# Mutating a nanobody against a Synergistales nucleotidyltransferase domain protein

Target, a nucleotidyltransferase domain protein from Synergistales: MLTREIVETAHPLKIVLFGKADKGRWANDVDLLVVVPEEVPLRQTAFMLRERMRRTAVPFKLIITTPNDLEEPKRPLGLIYRHIIESGRVIYAA

Starting nanobody, numbered sequentially along the chain: QVQLQESGGGLVQAGGSLRLSCAASGNNFRIYDMGWYRQAPGKEREFVAGITREGVTAYADSVKGRFTISRDNAKNTVYLQMNSLKPEDTAVYYCAVEAASPGNPNKKYVYWGQGTQVTVSS

This is the structural model for those sequences.
């Protein structure tokens, strides 16, 4: 349901579910990293998706990014995204 | 250009606390990820903590449980609360900020602060 709405809205390349998967009952359960094509307007897309997710009444974090931003090696703050990918699970891939 | 103003460094006894702040400003820049690095004399600069716009955090193993990163998106300011400080935490702490211009939101650059000294005495 939520995955379908994201796909129809943003046409993503990939969706990663992350957070504390091993101990998920103690943390926010709906945290998503959504990878979209480079041409997608990130700000507008993020706003639309967050508004839709607010209706779930479940705490969430939504990160929208692109392959270039995600895959750029050695960027100083890239360790945040490495953590997300290592702790997460791909739930959709185009 | 993004300008970074760091504050909060200083001298503190082991076991004490400090709170670092870094405010990012600039004409029509969109601020994304923010974080902190540190560099002790004779060592390479190392990652300390980072936080995304959405509030997702990551920490170096050496500071987990003692340091907390947070941010205020309205002020484009990142904070580092450093508790239970050890002499090994002595370093110059650098703010790092990713930002993009309004004209190309997918092209991001990293800006560094000038650094603030943190000294932890035993």
């Amino acid at each position: 349901m939520l995955t379908r709405e994201i796909v129809e809205t943003a046409h993503p390349l990939k969706i990663v579910l992350f957070g504390k998967a091993d101990k998920g009952r103690w943390a926010n359960d709906v945290d998503l990293l959504v990878v979209v094509p480079e041409e997608v307007p990130l700000r507008q897309t993020a706003f639309m998706l967050r508004e839709r997710m607010r209706r779930t009444a479940v705490p969430f974090k939504l990160i929208i990014t692109t392959p270039n931003d995600l895959e750029e090696p050695k960027r100083p703050l890239g360790l945040i995204y490495r953590h997300i990918i290592e702790s997460g699970r791909v739930i959709y891939a185009a | 250009q993004v300008q970074l103003q760091e504050s909060g460094g200083g001298l503190v006894q082991a076991g004490g606390s400090l709170r670092l702040s870094c405010a990012a400003s600039g004409n029509n820049f969109r601020i994304y990820d923010m974080g902190w690095y540190r560099q002790a004399p004779g060592k390479e600069r190392e990652f300390v903590a980072g936080i995304t716009r959405e509030g997702v955090t990551a920490y170096a193993d050496s500071v987990k449980g003692r340091f907390t990163i947070s941010r205020d998106n309205a002020k484009n300011t990142v904070y580092l609360q450093m508790n239970s400080l050890k002499p090994e935490d002595t370093a110059v702490y650098y703010c790092a900020v990713e930002a993009a211009s309004p004209g190309n939101p997918n092209k991001k650059y990293v800006y560094w602060g000038q650094g603030t000294q943190v000294t932890v005495s035993s």

All structures here are computed, and every binding outcome is a prediction drawn from their interfaces rather than a measurement.

## V110E

Given V110E, the mutant is expected to bind less well than the starting design, our first template. In CDR3 of the binder, V110 packs against target P76. With glutamate there, no reliable complex emerges, perhaps because a charged group is a poor substitute for that nonpolar contact in these surroundings. The template keeps valine.

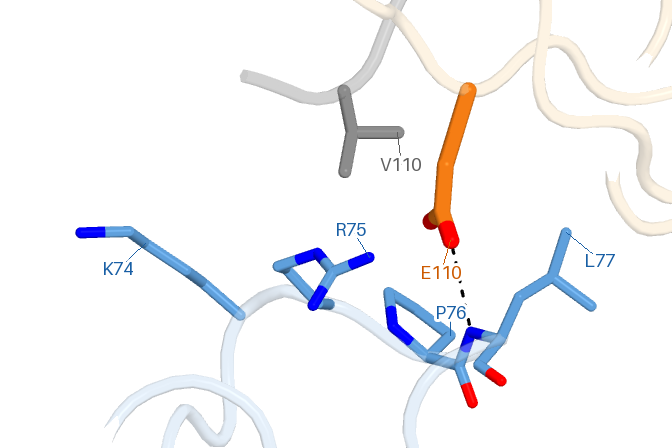
V110E near target R75, P76 and L77, with the old side chain gray, the new one orange and target residues blue. These views use one predicted model apiece and draw its polar contacts as dashes; the description keeps to bonds found in a majority of the models.

## D33V, A58L and V110E

Together, D33V, A58L and V110E are a predicted gain for binding. In CDR1, D33 forms a salt bridge with target R75 and a hydrogen bond to Y81. Valine gives these up and packs on target P76, L77 and I80. In CDR2, L58 keeps alanine's contact with target I80 and also reaches H83, while E110 now rests against target R75. Elsewhere, binder E98 and K108 gain hydrogen bonds to target L77 and R75, and binder Y37 loses its bond to the P76 backbone.

Nonpolar side chains plausibly suit the patch around target L77 and I80, but this mutant cannot apportion the credit. Notice that V110E, unfavorable alone, belongs to a favorable combination. All three mutations enter the template.

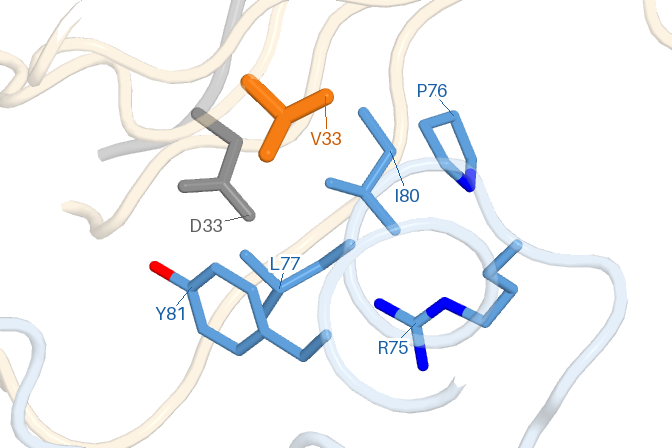
D33V with target R75, P76, L77, I80 and Y81.

## L58A

If L58A is introduced, the prediction is weaker binding. Alanine still touches target H83 but loses I80, and binder V33 slips off target P76. This reversal isolates position 58: leucine contributes, probably because it is long enough to span both helix residues. L58 stays.

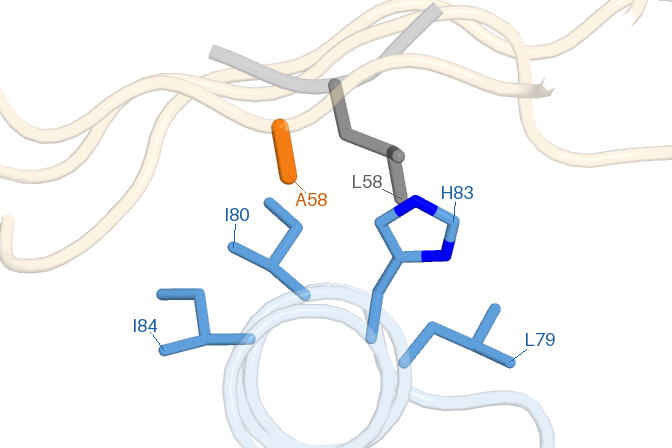
L58A with target L79, I80, H83 and I84.

## G50K

The G50K mutant's predicted affinity sinks far below the template's. G50, in CDR2, only grazes target I80, and with lysine the model finds no dependable pose. A positive charge may be costly against this largely nonpolar stretch of the target. The mutation is dropped.

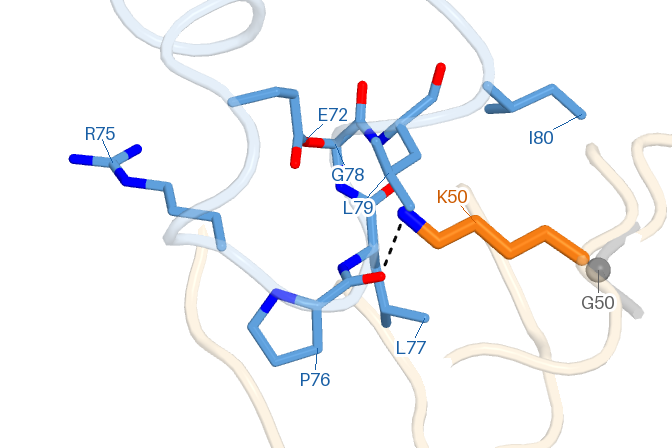
G50K with target E72 and the stretch from R75 to I80.

## E54M

Taken alone, E54M is predicted to make binding much weaker. In the template, this CDR2 glutamate packs on target I63, in a strand. Methionine might seem a natural partner for isoleucine, yet the mutant has no convincing docked structure. The packing contact does not explain this, although E54 forms a salt bridge with target R50 in the starting design, so its charge may matter. E54 is retained.

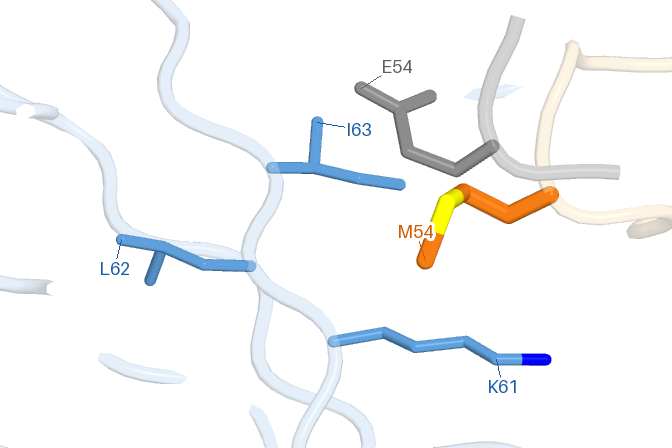
E54M with target K61, L62 and I63.

## V33W

With V33W, the mutant is expected to fall short of the template. Tryptophan keeps valine's contacts with target P76 and I80 but loses L77, and a new contact between binder P105 and target R43 does not make up the difference. The compact valine seems to fit this patch better than a broad ring, and it remains.

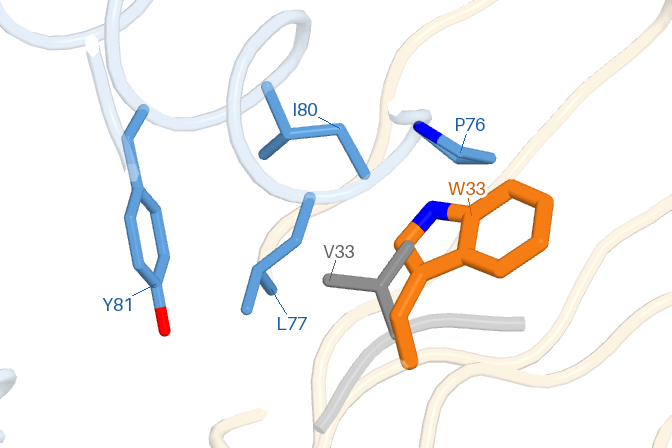
V33W with target P76, L77, I80 and Y81.

## F29Y, V33D and P102R

The combination of F29Y, V33D and P102R is a large predicted loss, with no trustworthy pose. Neither F29 in CDR1 nor P102 in CDR3 has a consistent target contact, whereas V33 packs on target P76, L77 and I80. Returning a charge to that patch is a plausible cause, but the other mutations could disturb their loops. None is carried forward.

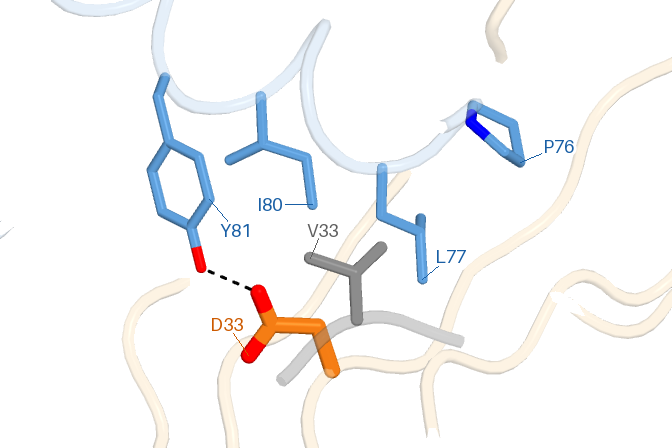
V33D with target P76, L77, I80 and Y81.

## E98Q

If E98Q is introduced, the computed verdict is improved binding. In CDR3, E98 forms a salt bridge with target R75 and a hydrogen bond to the L77 backbone. Glutamine gives up both, keeps packing on L77 and hydrogen-bonds to target Y81. Binder E110 also gains contact with L77, while V33 loses P76.

A salt bridge is not automatically worth keeping. A neutral amide is probably easier to bury beside leucine, and it can donate hydrogen bonds as well as accept them. Q98 joins the template.

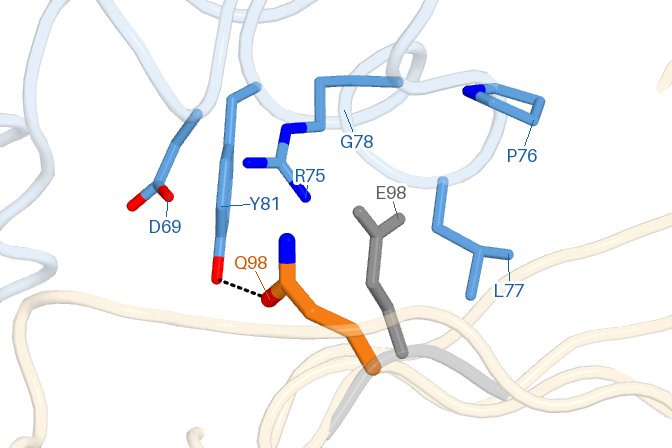
E98Q with target D69, R75, P76, L77, G78 and Y81.

## K108H

The modelled affinity of K108H drops far below the template's. K108, in CDR3, packs against target D69 and forms a salt bridge with it, while its backbone hydrogen-bonds to target R75. Histidine yields no reliable complex. Shorter and mostly uncharged at neutral pH, it presumably cannot maintain the pairing with D69. Lysine stays.

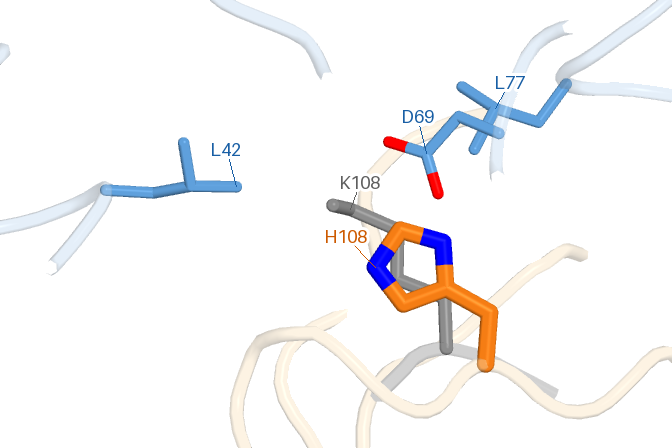
K108H with target L42, D69 and L77.

## A96F

On its own, A96F may well loosen binding, according to the prediction. A96, at the base of CDR3, packs on target L77, whereas phenylalanine meets P76. Binder Q98 and K108 gain contacts around these target residues, but V33 loses target Y81, T52 loses I80, and N106 loses its hydrogen bond to the V40 backbone. The ring appears to shift the fit across the interface, so the template keeps alanine.

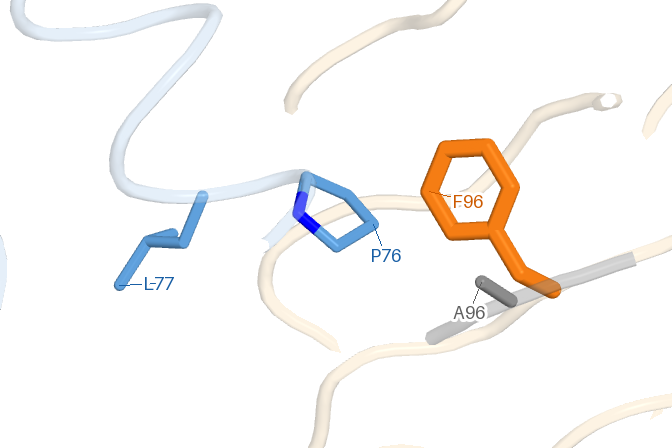
A96F with target P76 and L77.

## G55L

Given G55L, the mutant is expected to bind about as well as the template. Neither residue makes a lasting target contact from this CDR2 position, so the added hydrophobic surface apparently has nothing to cover. The template is unchanged.

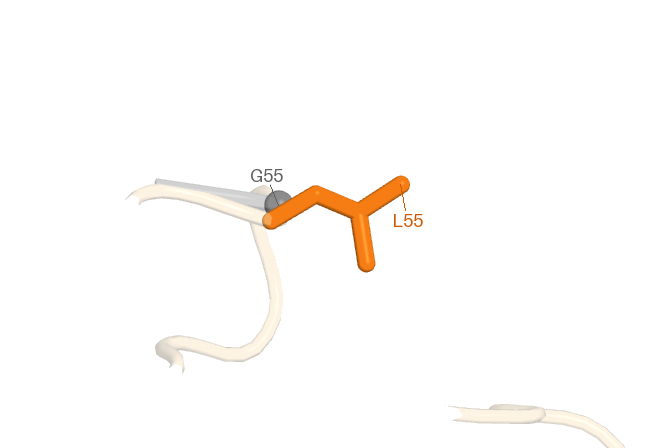
G55L, with no target residue close enough to be drawn.

## G50R

G50R is a large predicted loss for binding. Arginine replaces a glycine that scarcely reaches target I80, and no credible pose results. This repeats the behavior of lysine, suggesting that a long, positive side chain is unsuitable here, though these mutants cannot separate size from charge. Arginine is not adopted.

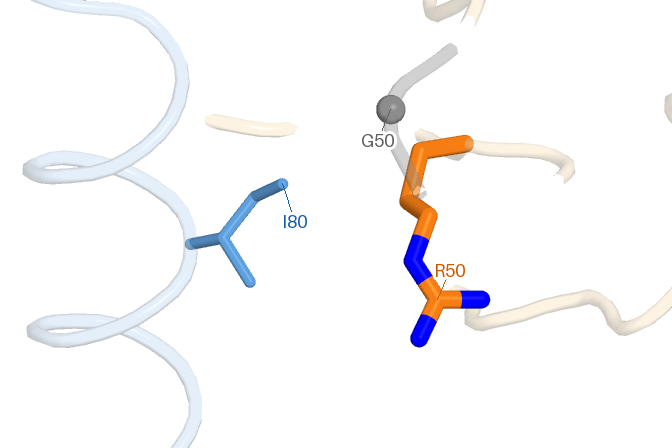
G50R with target I80.

## G50Q

If G50Q is introduced, binding is predicted to improve. Where glycine only brushes target I80, glutamine hydrogen-bonds to the backbone of target P76 and I80 and packs on L77. Binder K107 also comes near target R75, a like-charge approach that is unlikely to help.

So there is room for a side chain at position 50. Lysine and arginine probably suffer from their charge or extra length, whereas a neutral amide can fill the space and satisfy backbone groups. Q50 enters the template.

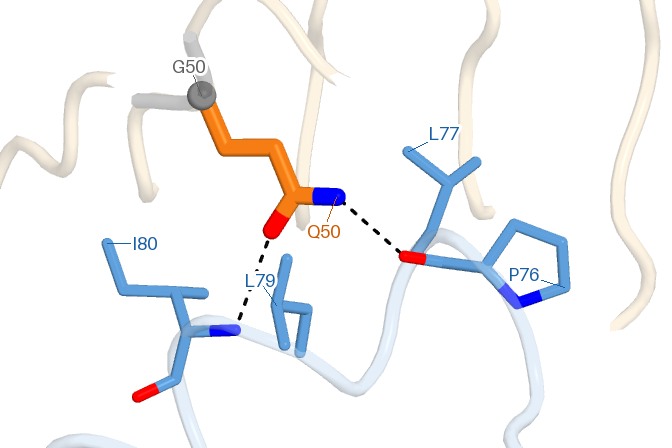
G50Q with target P76, L77, L79 and I80.

## G35N

The G35N mutant's computed affinity falls far below the template's. G35, in CDR1, lies just within reach of target L77, and asparagine packs against it. Binder Y37 also gains L77, and Q50 gains packing and a backbone hydrogen bond at target L79. However, V33 and Q50 both lose their packing on L77, and binder R30 leaves target R43.

The glycine may provide space that L77 needs to settle among its other partners, although these exchanges do not fully explain so large a drop. G35 is kept.

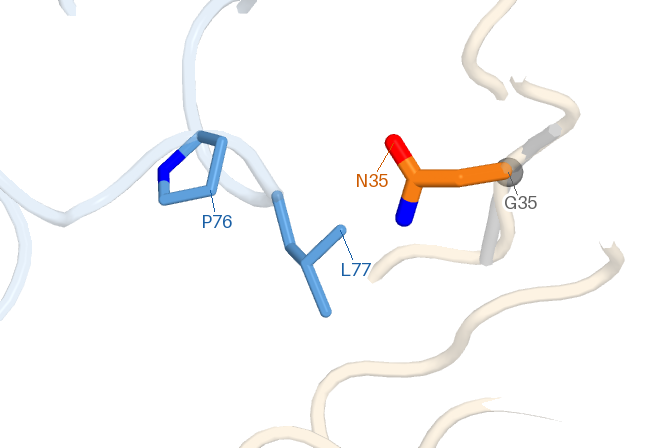
G35N with target P76 and L77.

## Y109R

By itself, Y109R is predicted to leave binding about level with the template. Both side chains at this CDR3 position make only glancing contact with target R75, which may be why the added charge matters little. Binder P105 gains target L42, while R30, Y37 and K107 draw away from target R43, P76 and R75, respectively. The template keeps tyrosine.

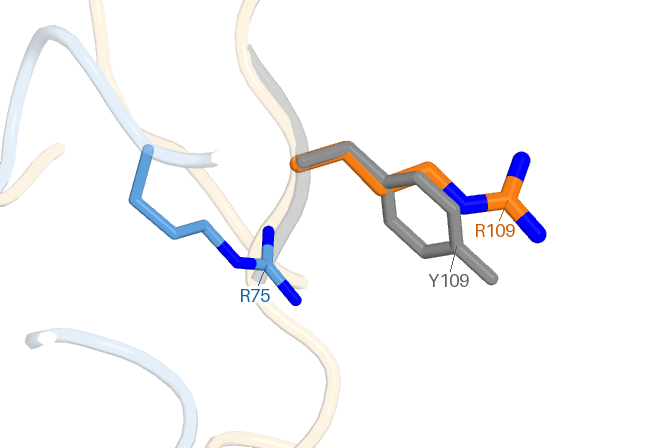
Y109R with target R75.

## R30I, L58A and E110V

Given R30I, L58A and E110V, the mutant is expected to fall far short of the template, and its placement on the target is uncertain. In the template, CDR1 residue R30 packs on target R43 despite their like charges. L58 covers target L79, I80 and H83, and E110 lies along target R75, P76 and L77, hydrogen-bonding to the L77 backbone.

Any relief of repulsion at position 30 is probably outweighed by lost contacts. L58A is already unfavorable in an earlier template, but the other two effects cannot be separated. All three mutations are discarded.

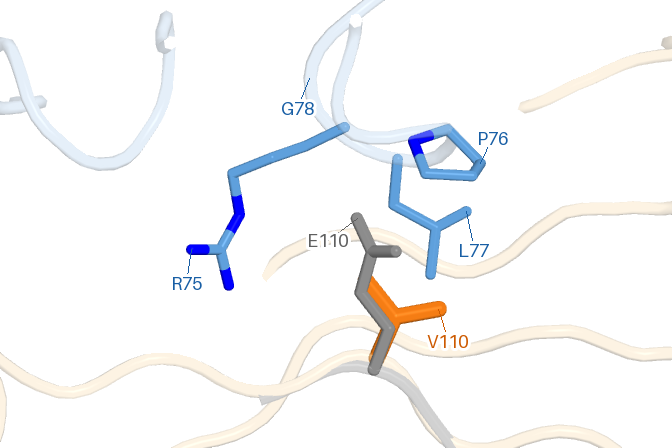
E110V, with the mutant laid onto the template's pose, beside target R75, P76, L77 and G78.

## Q50F, E54Y and K108H

Together, Q50F, E54Y and K108H are a large predicted loss, again without a dependable pose. Phenylalanine cannot make the side-chain hydrogen bonds of Q50. Tyrosine removes the charge of E54, which in this template pairs with target R50 while packing on K61, L62 and I63. Histidine replaces the lysine that pairs with target D69. K108H alone is very damaging in an earlier template, so this result says little about either aromatic substitution. The template stands.

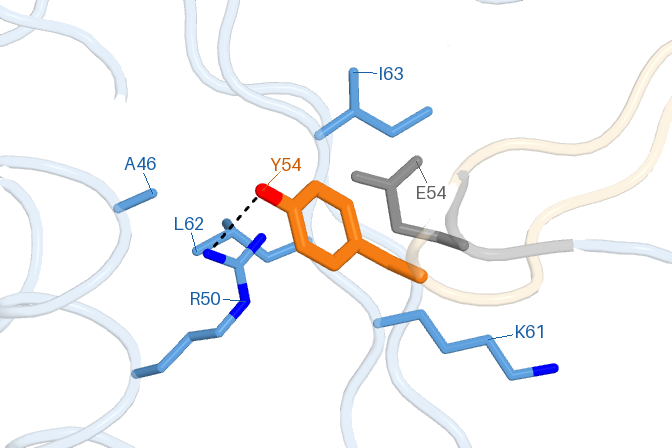
E54Y with target A46, R50, K61, L62 and I63.

## What the target wants from a binder

The best design carries D33V, G50Q, A58L, E98Q and V110E. It is predicted to bind far better than the starting nanobody, with a confidently modelled interface.

Final sequence: QVQLQESGGGLVQAGGSLRLSCAASGNNFRIYVMGWYRQAPGKEREFVAQITREGVTLYADSVKGRFTISRDNAKNTVYLQMNSLKPEDTAVYYCAVQAASPGNPNKKYEYWGQGTQVTVSS

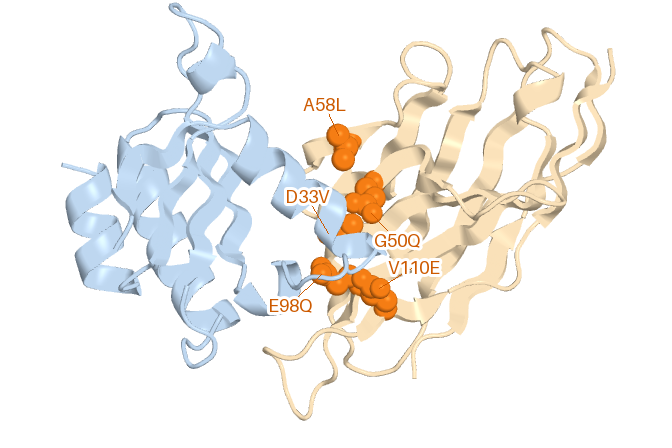
The final complex, with the target pale blue, the binder pale orange and side chains that differ from the start as orange spheres.

The interface centers on the target segment from R75 to H83, especially P76, L77 and I80. The predictions favor covering it with well-fitted nonpolar side chains: compact valine at binder position 33 and leucine at 58, with small residues left at 35 and 96. Framework Y37, F47 and W112 add packing on target P76 and L79, though their contributions are untested.

Within this patch, the predictions favor neutral hydrogen-bonding groups, with Q50 reaching the target backbone and Q98 reaching target Y81. Binder E110 also bonds to the backbone, but it appears in an improved design only alongside other mutations. Away from the center, the favored residues are complementary charges: binder E54 opposite target R50, and K108 opposite D69.

The predictions argue against positive charge at binder position 50, large rings at 33 or 96, asparagine at 35, shortening L58, and removing the charge at 54 or 108. The substitutions tried at 55 and 109, which have little or no target contact, offer no predicted benefit.